# Tuning a helical minibinder against ribosomal protein uS17

The target was uS17, a protein of the small ribosomal subunit, from the Terrabacteria group. The site was a surface formed mostly by β-strands, along with neighbouring loops and the C-terminal tail.

Target sequence, possibly a single domain of the protein: MAVERNRRKTRIGIVVSDKMDKTVTVALEDFVRHSLYGKAVKTTKKVKAHDENNECNIGDKVRIMETRPLSKDKRWRLVNIVEKVK

The starting 63-residue minibinder: SYLIRRTERIRERYRSSPDVVEVADNLLRLARRAERMEGPYAKRAYEFLDILETLAAEWDRSQ

Predicted structure:
Amino acid sequence: MAVERNRRKTRIGIVVSDKMDKTVTVALEDFVRHSLYGKAVKTTKKVKAHDENNECNIGDKVRIMETRPLSKDKRWRLVNIVEKVK
Amino acid sequence: SYLIRRTERIRERYRSSPDVVEVADNLLRLARRAERMEGPYAKRAYEFLDILETLAAEWDRSQ
Repeated sequence: MAVERNRRKTRIGIVVSDKMDKTVTVALEDFVRHSLYGKAVKTTKKVKAHDENNECNIGDKVRIMETRPLSKDKRWRLVNIVEKVK
Repeated sequence: SYLIRRTERIRERYRSSPDVVEVADNLLRLARRAERMEGPYAKRAYEFLDILETLAAEWDRSQ
């Protein structure tokens, strides 16, 4: 049964590092709000994603999906490149 | 180029932050290509700059 695959979280982000073989660092944008203070603060979460074929370049906009751990810090994998940087 | 100069200024100001320096260096590589190819590189480079500025602000709050 592949029904569980519909519950896997996907995110869109920008590749900010490609120093490691088959691994890219993707920046995900989040907003943290505190209703008591009435302001939103933008934060950037960096996650490592598996890029089996080394398809990503710095600056590419990519879709990534949560997966079981591929290494201690790598819990995402590349789904596709949304917009390439030429 | 204003994008490159702005990125270099951030890199120098936050040189004690390995995360900011790494991201700034990668943006400089992208920005130099954008100057030569124009168009979509410029748009992506500015989105990347926003990420760099956010990381720098987070560094400031952690000091």

The binder faced the site with its second and third helices and the loop between them. All structures, and all verdicts on whether a substitution helped, hurt or left binding alone, came from computation rather than experiment. Each step was built on and compared with the current lead, initially the starting design. Substitutions always refer to the binder.

## Step 1: D19Y

D19Y had a negative predicted effect. In helix 2 of the binder, D19 had formed a salt bridge with target K46. Tyrosine could still rest against that lysine but offered no opposite charge, and the nearby salt bridge from binder E22 to target K19 also disappeared. Charge pairing seemed to be worth more here than aromatic packing.

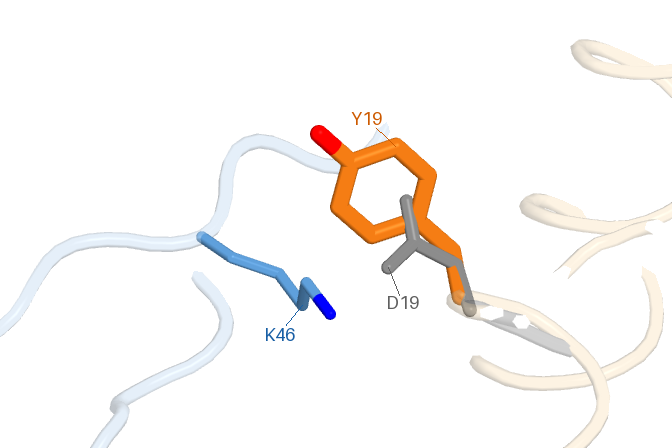
D19Y beside target K46, with the old side chain in gray, the new one in orange and target residues in blue. In every panel, a dashed line is a polar contact in that particular model; only those that persist from model to model count as bonds in the text.

## Step 2: E22W, M37D, F48Y

With E22W, M37D and F48Y together, the design was far less likely to bind, by the model. No reliable complex emerged, so only the old contacts offered clues. Binder E22 had hydrogen-bonded to target S17 and paired with K19, while binder M37 had leaned on target K86. In helix 3, F48 had covered target V16, I58 and G59. Losing the acid or pushing a hydroxyl into that nonpolar patch could each have been costly.

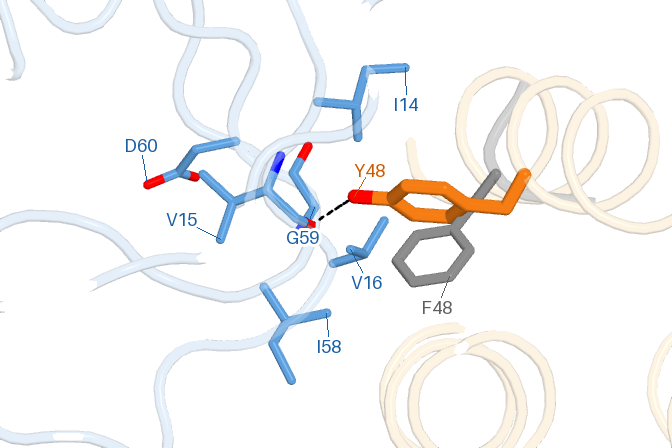
F48Y near target V16, I58 and G59.

## Step 3: E22K, R33Y, R44D

The predicted effect of E22K, R33Y and R44D was strongly negative, and the binder could not be placed with confidence. Its R44, in helix 3, had formed a salt bridge with target E83, hydrogen-bonded to the G59 backbone and packed against K61 and V85. Binder R33 had no lasting contact. In the old arrangement, the charge reversals would have set lysine against target K19 and aspartate against target E83, making repulsion a plausible cause.

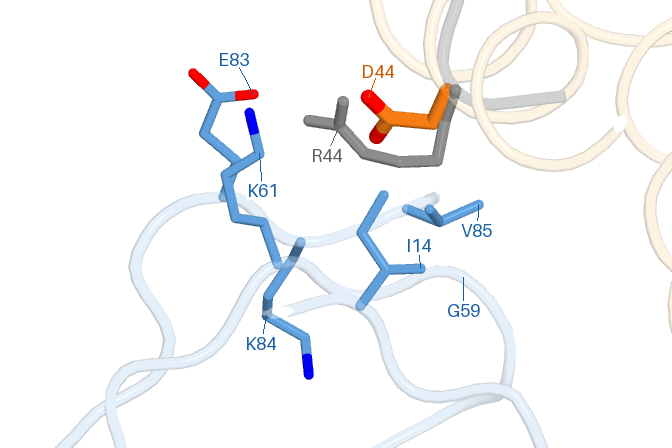
R44D near target G59, K61 and E83, with the variant overlaid on the earlier design's pose.

## Step 4: D19V, I51L

Pairing D19V with I51L made binding much less likely, by the model. There was no trustworthy structure to inspect. Valine could not keep the salt bridge to target K46, and I51 in helix 3 had nestled against target I14, V16 and A27. Leucine is similarly hydrophobic but branches farther from the backbone, so it may have fitted poorly. The damage could not be assigned to either substitution.

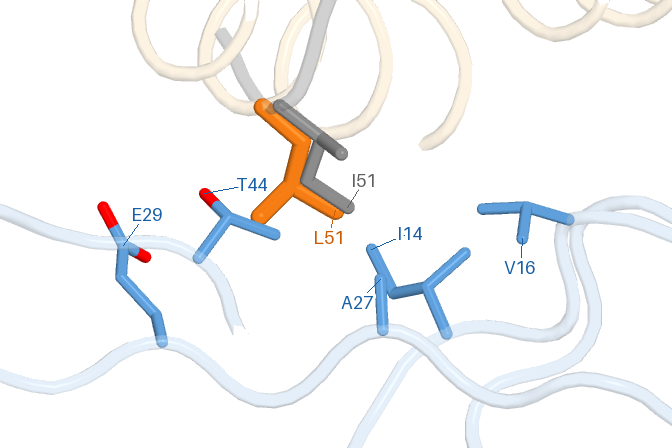
I51L among target I14, V16 and A27.

## Step 5: R44Y, L55F

R44Y plus L55F had a large negative predicted effect. The model found no convincing way to dock this variant. Tyrosine removed the positive charge that had paired with target E83, while phenylalanine enlarged a helix 3 residue that had only grazed target T44. The lost charge, the added bulk or both might have been responsible.

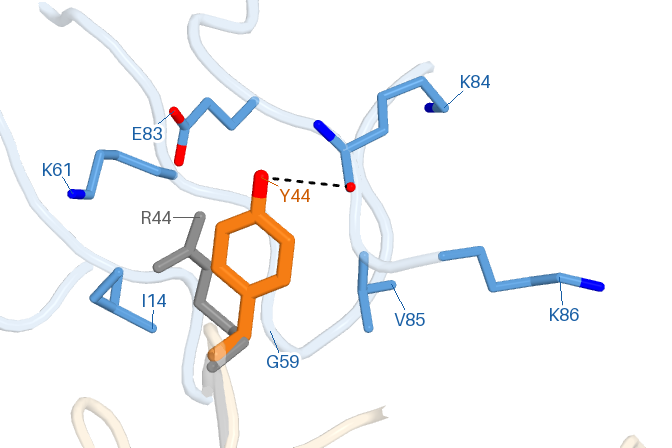
R44Y near target G59, K61, E83 and V85.

## Step 6: R44I, F48V

After R44I and F48V, the model rated the design far less likely to bind. Again the binding arrangement was uncertain. Isoleucine could reproduce neither arginine's salt bridge to target E83 nor its side-chain hydrogen bonding, and valine was probably too short to cover target V16 and I58. Hydrophobicity alone was apparently insufficient at this pair of positions.

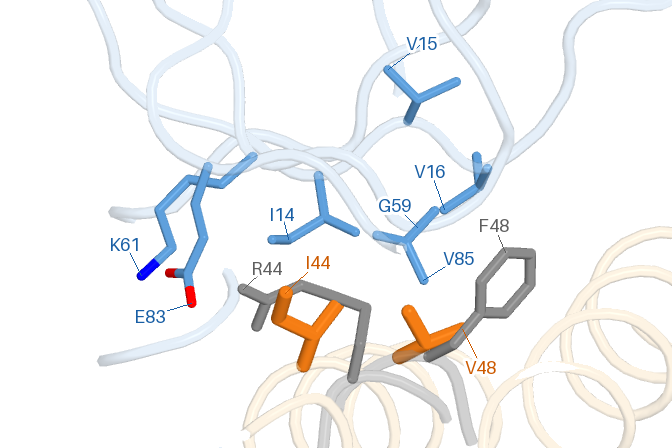
R44I and F48V near target V16, G59, K61 and E83.

## Step 7: R33Y, F48W

For R33Y with F48W, the predicted effect was sharply negative. No dependable complex was obtained. Since binder R33 had not been steadily touching the target, the likelier culprit was tryptophan crowding the space beside target V16, I58 and G59. R33Y was never tested alone, however, so it remained a suspect.

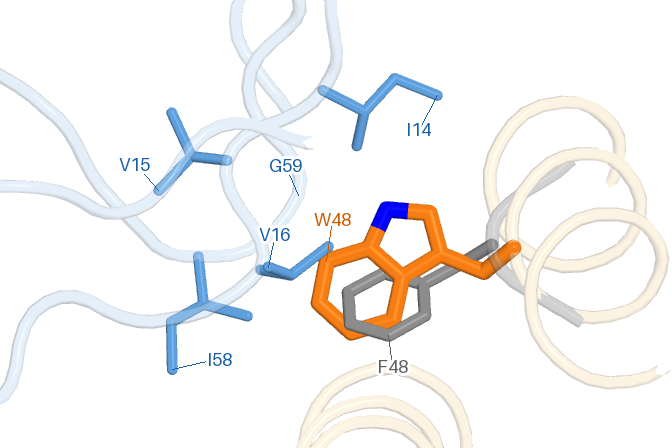
F48W beside target V16, I58 and G59.

## Step 8: R33H, E58Q

R33H with E58Q had a positive predicted effect, and this design became the current lead. Near the end of helix 3, binder E58 had packed against target T43 and hydrogen-bonded to the T44 backbone. Q58 kept both interactions and also packed against T44, while binder E47 gained contact with target I14.

A neutral amide can both donate and accept hydrogen bonds, which may have suited the exposed strand backbone. Binder H33, like the arginine before it, made no persistent contact here, but its contribution could not be separated out.

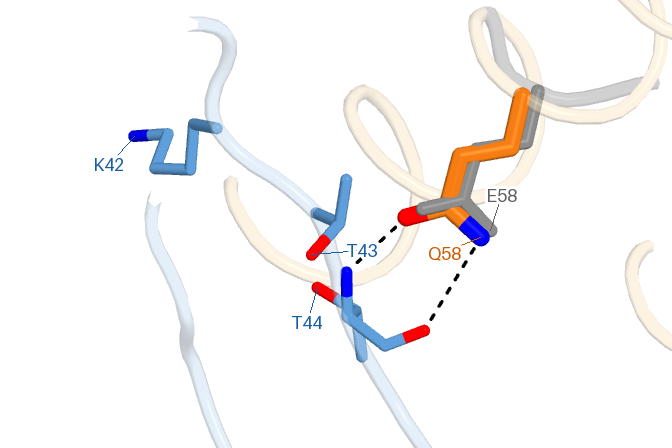
E58Q alongside target K42, T43 and T44.

## Step 9: I51M

I51M alone left the design much less likely to bind, by the model. Methionine kept contact with target I14 and A27, reached L28 and E29, and made a backbone hydrogen bond to T44, but it lost V16. Binder E47 also left target I14, while binder R29 gained a salt bridge to target D18.

The new contacts did not compensate. Together with the leucine variant, this suggested that the patch preferred isoleucine's compact, β-branched shape.

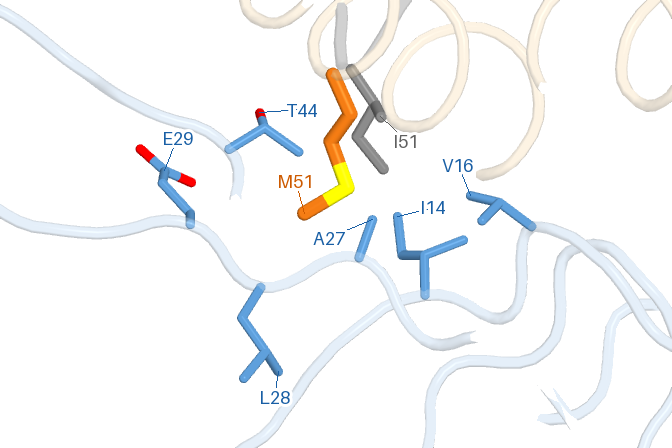
I51M near target I14, V16, A27, L28 and E29.

## Step 10: K43H

K43H was essentially neutral in the prediction. At this position early in helix 3, neither lysine nor histidine held a steady contact with the target. Binder E47 lost its packing against target I14 at no evident cost, and the current lead stayed.

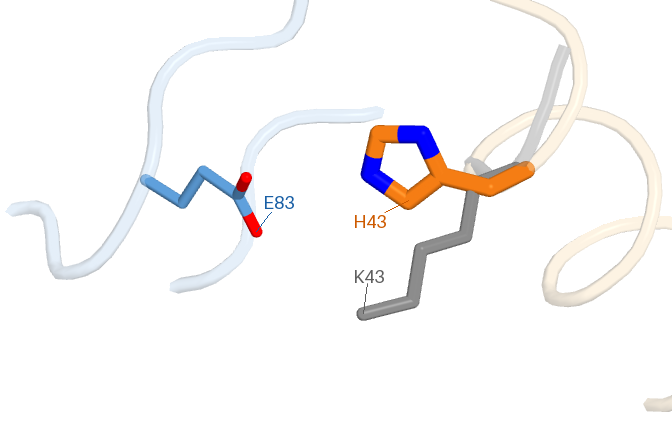
K43H with target E83.

## Step 11: V20I, F48M

With V20I and F48M, the design was about as likely to bind as the current lead, by the model, and was not kept. Binder position 20 stayed clear of the target. M48 still packed against target V16 and I58, though it lost G59, and the contact from binder E47 to target I14 lapsed. Methionine's flexible, nonpolar chain probably filled enough of phenylalanine's space without crowding it.

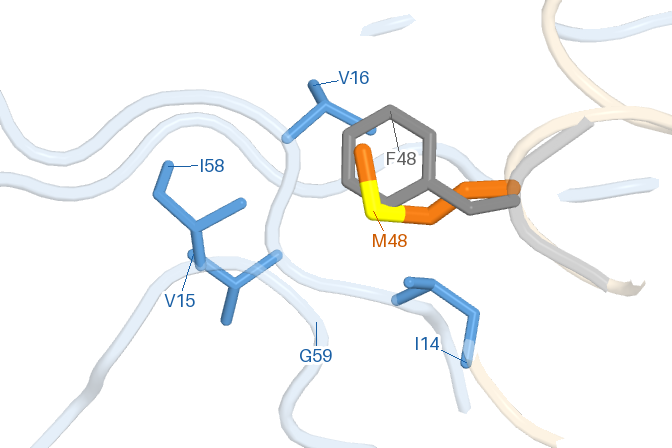
F48M near target V16, I58 and G59.

## Step 12: R44H, R61K

The predicted effect of R44H with R61K was negative. Binder H44 kept the hydrogen bond to the target G59 backbone and packed against E83 and V85, but lost the E83 salt bridge and the contact with I14. Binder R61 had only brushed target V41, K42 and T43, and lysine brushed V41 alone. Packing from binder E47 to target I14 and from binder T54 to target K42 also went.

Every replacement of R44 had given up its long, positively charged side chain. That was a plausible common cause, although each came with other substitutions.

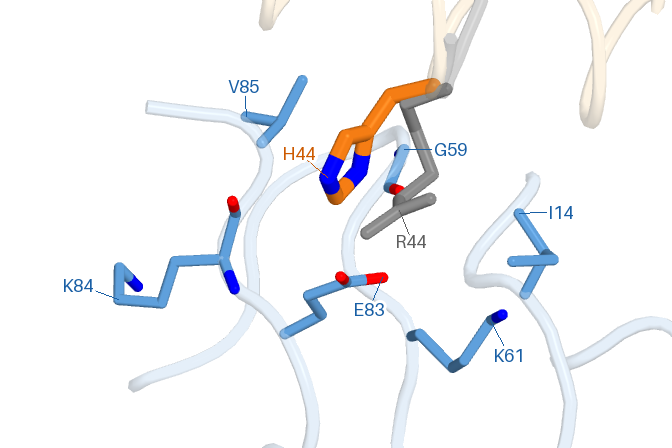
R44H near target I14, G59, E83 and V85.

## Step 13: D19Y, E47W

Combining D19Y with E47W gave a design far less likely to bind, by the model. Binder Y19 again traded the salt bridge with target K46 for packing. In helix 3, E47 had paired with target K61 and touched I14, whereas tryptophan merely packed against K61 and hydrogen-bonded to target E29. Binder I51 lost target V16, although binder F48 gained target I14 and binder R29 paired with target D18.

The drop exceeded that for D19Y alone on the starting design, hinting that E47W added to the harm.

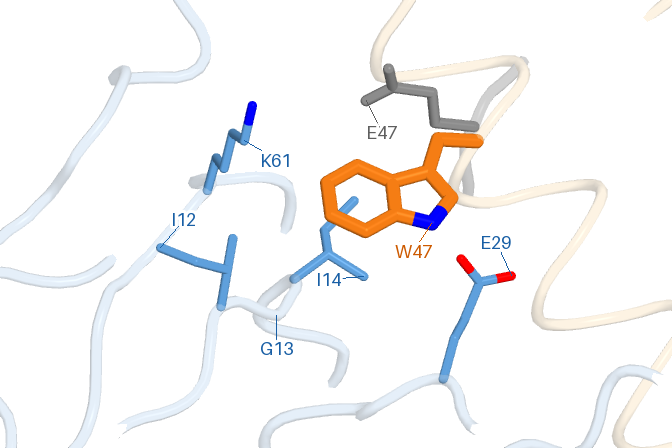
E47W near target I14, E29 and K61.

## Step 14: A34N, E38G, A45V

A34N, E38G and A45V together made the design more likely to bind, by the model, and all were carried into the current lead. These positions lay in helix 2, the connecting loop and helix 3, respectively. None had steady target contacts before or after, so the interface did not explain the gain. Glycine might have eased the turn, or valine improved internal packing, but both ideas were speculative.

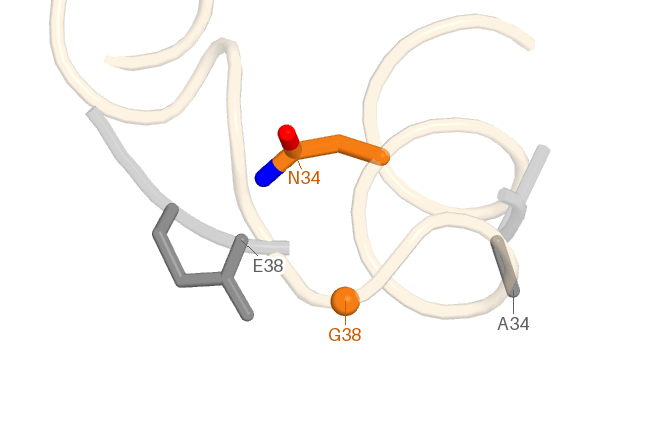
A34N and E38G, with the old binder overlaid on the new pose and no target residue close enough to show.

## Step 15: S16E

S16E made no appreciable predicted difference. This binder position, in the loop before helix 2, had no stable target contact as either serine or glutamate. The added charge apparently had no partner within reach, and it was not retained.

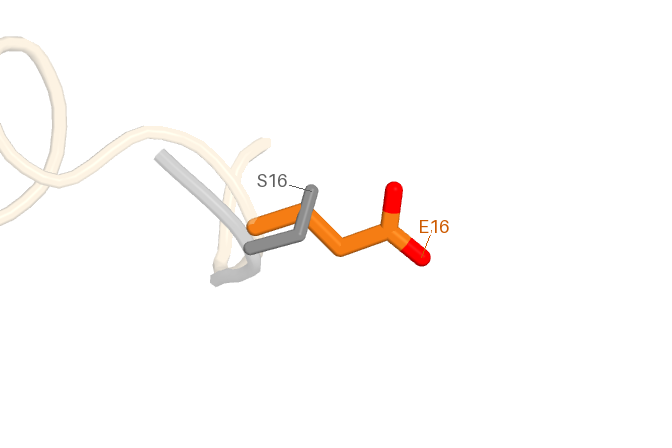
S16E, with no target residue near enough to be drawn.

## Step 16: K43H

K43H, applied to the current lead from step 14, had a positive predicted effect and was kept. Where lysine had made no lasting contact, histidine now hydrogen-bonded to target E83, the acid also engaged by binder R44.

The same substitution had been neutral in step 10. The intervening changes around the loop may have positioned the ring to reach E83, an example of how a substitution's value can depend on its background.

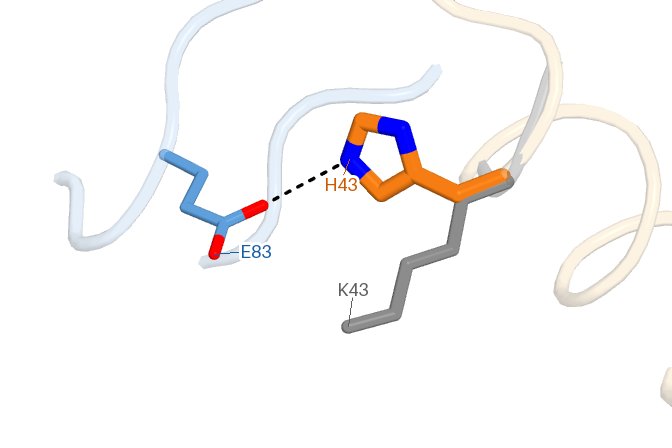
K43H and target E83.

## Step 17: D25E, D50S

The predicted effect of D25E with D50S was negligible, so the current lead stood. Binder position 25 remained out of steady contact. In helix 3, D50 had formed a salt bridge with target K42 while sitting close to the like-charged target E29. Serine hydrogen-bonded to K42 instead, and binder Q58 lost its packing against target T43. Weaker attraction and relieved repulsion may have roughly cancelled.

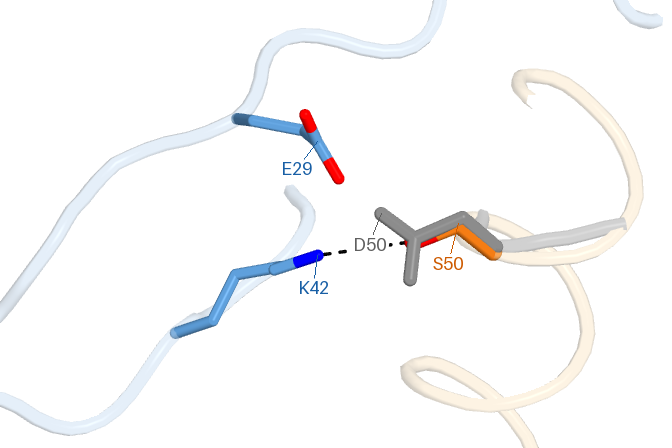
D50S near target E29 and K42.

## The best design

The design from step 16 was the best overall: SYLIRRTERIRERYRSSPDVVEVADNLLRLARHNERMGGPYAHRVYEFLDILETLAAQWDRSQ

It carried R33H, A34N, E38G, K43H, A45V and E58Q. By the model, it was far more likely to bind than the starting design, and its interface was predicted with confidence. In this complex, binder H33 also hydrogen-bonded to the backbone of target K86.

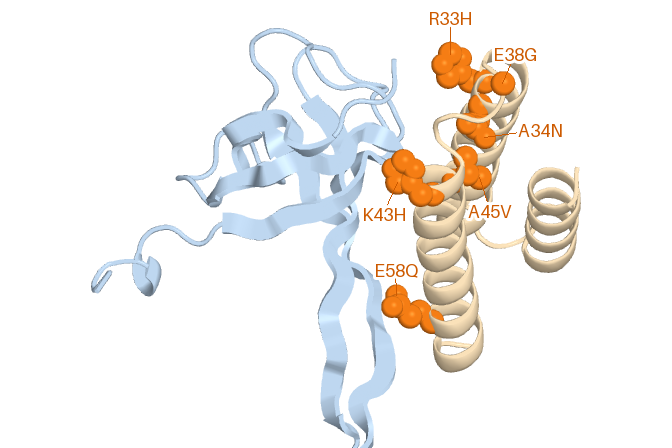
The whole final complex, with the target in pale blue, the binder in pale orange and side chains that differ from the start as orange spheres.

## What this target wanted from a binder

The predictions favored a closely fitted hydrophobic centre: isoleucine at binder position 51 against target I14, V16 and A27, and phenylalanine at 48 against target V16, I58 and G59. Methionine appeared acceptable at 48.

Around that centre, they favored complementary charges, with binder D19, E22 and E47 facing target K46, K19 and K61, and binder R44 reaching target E83. Binder position 50 appeared to accept aspartate or serine opposite target K42.

Hydrogen bonds completed the modelled interface, from binder N26, Y41, H33 and Q58 to the target backbone at V16, K86 and T44. Histidine at 43 was favored once A34N, E38G and A45V were present.

The clearest substitutions to avoid, by the model, were I51M and D19Y, each unfavorable on its own. Combinations that replaced E22, R44 or E47, or put tyrosine, tryptophan or valine at 48, also fared poorly, though individual blame was less certain.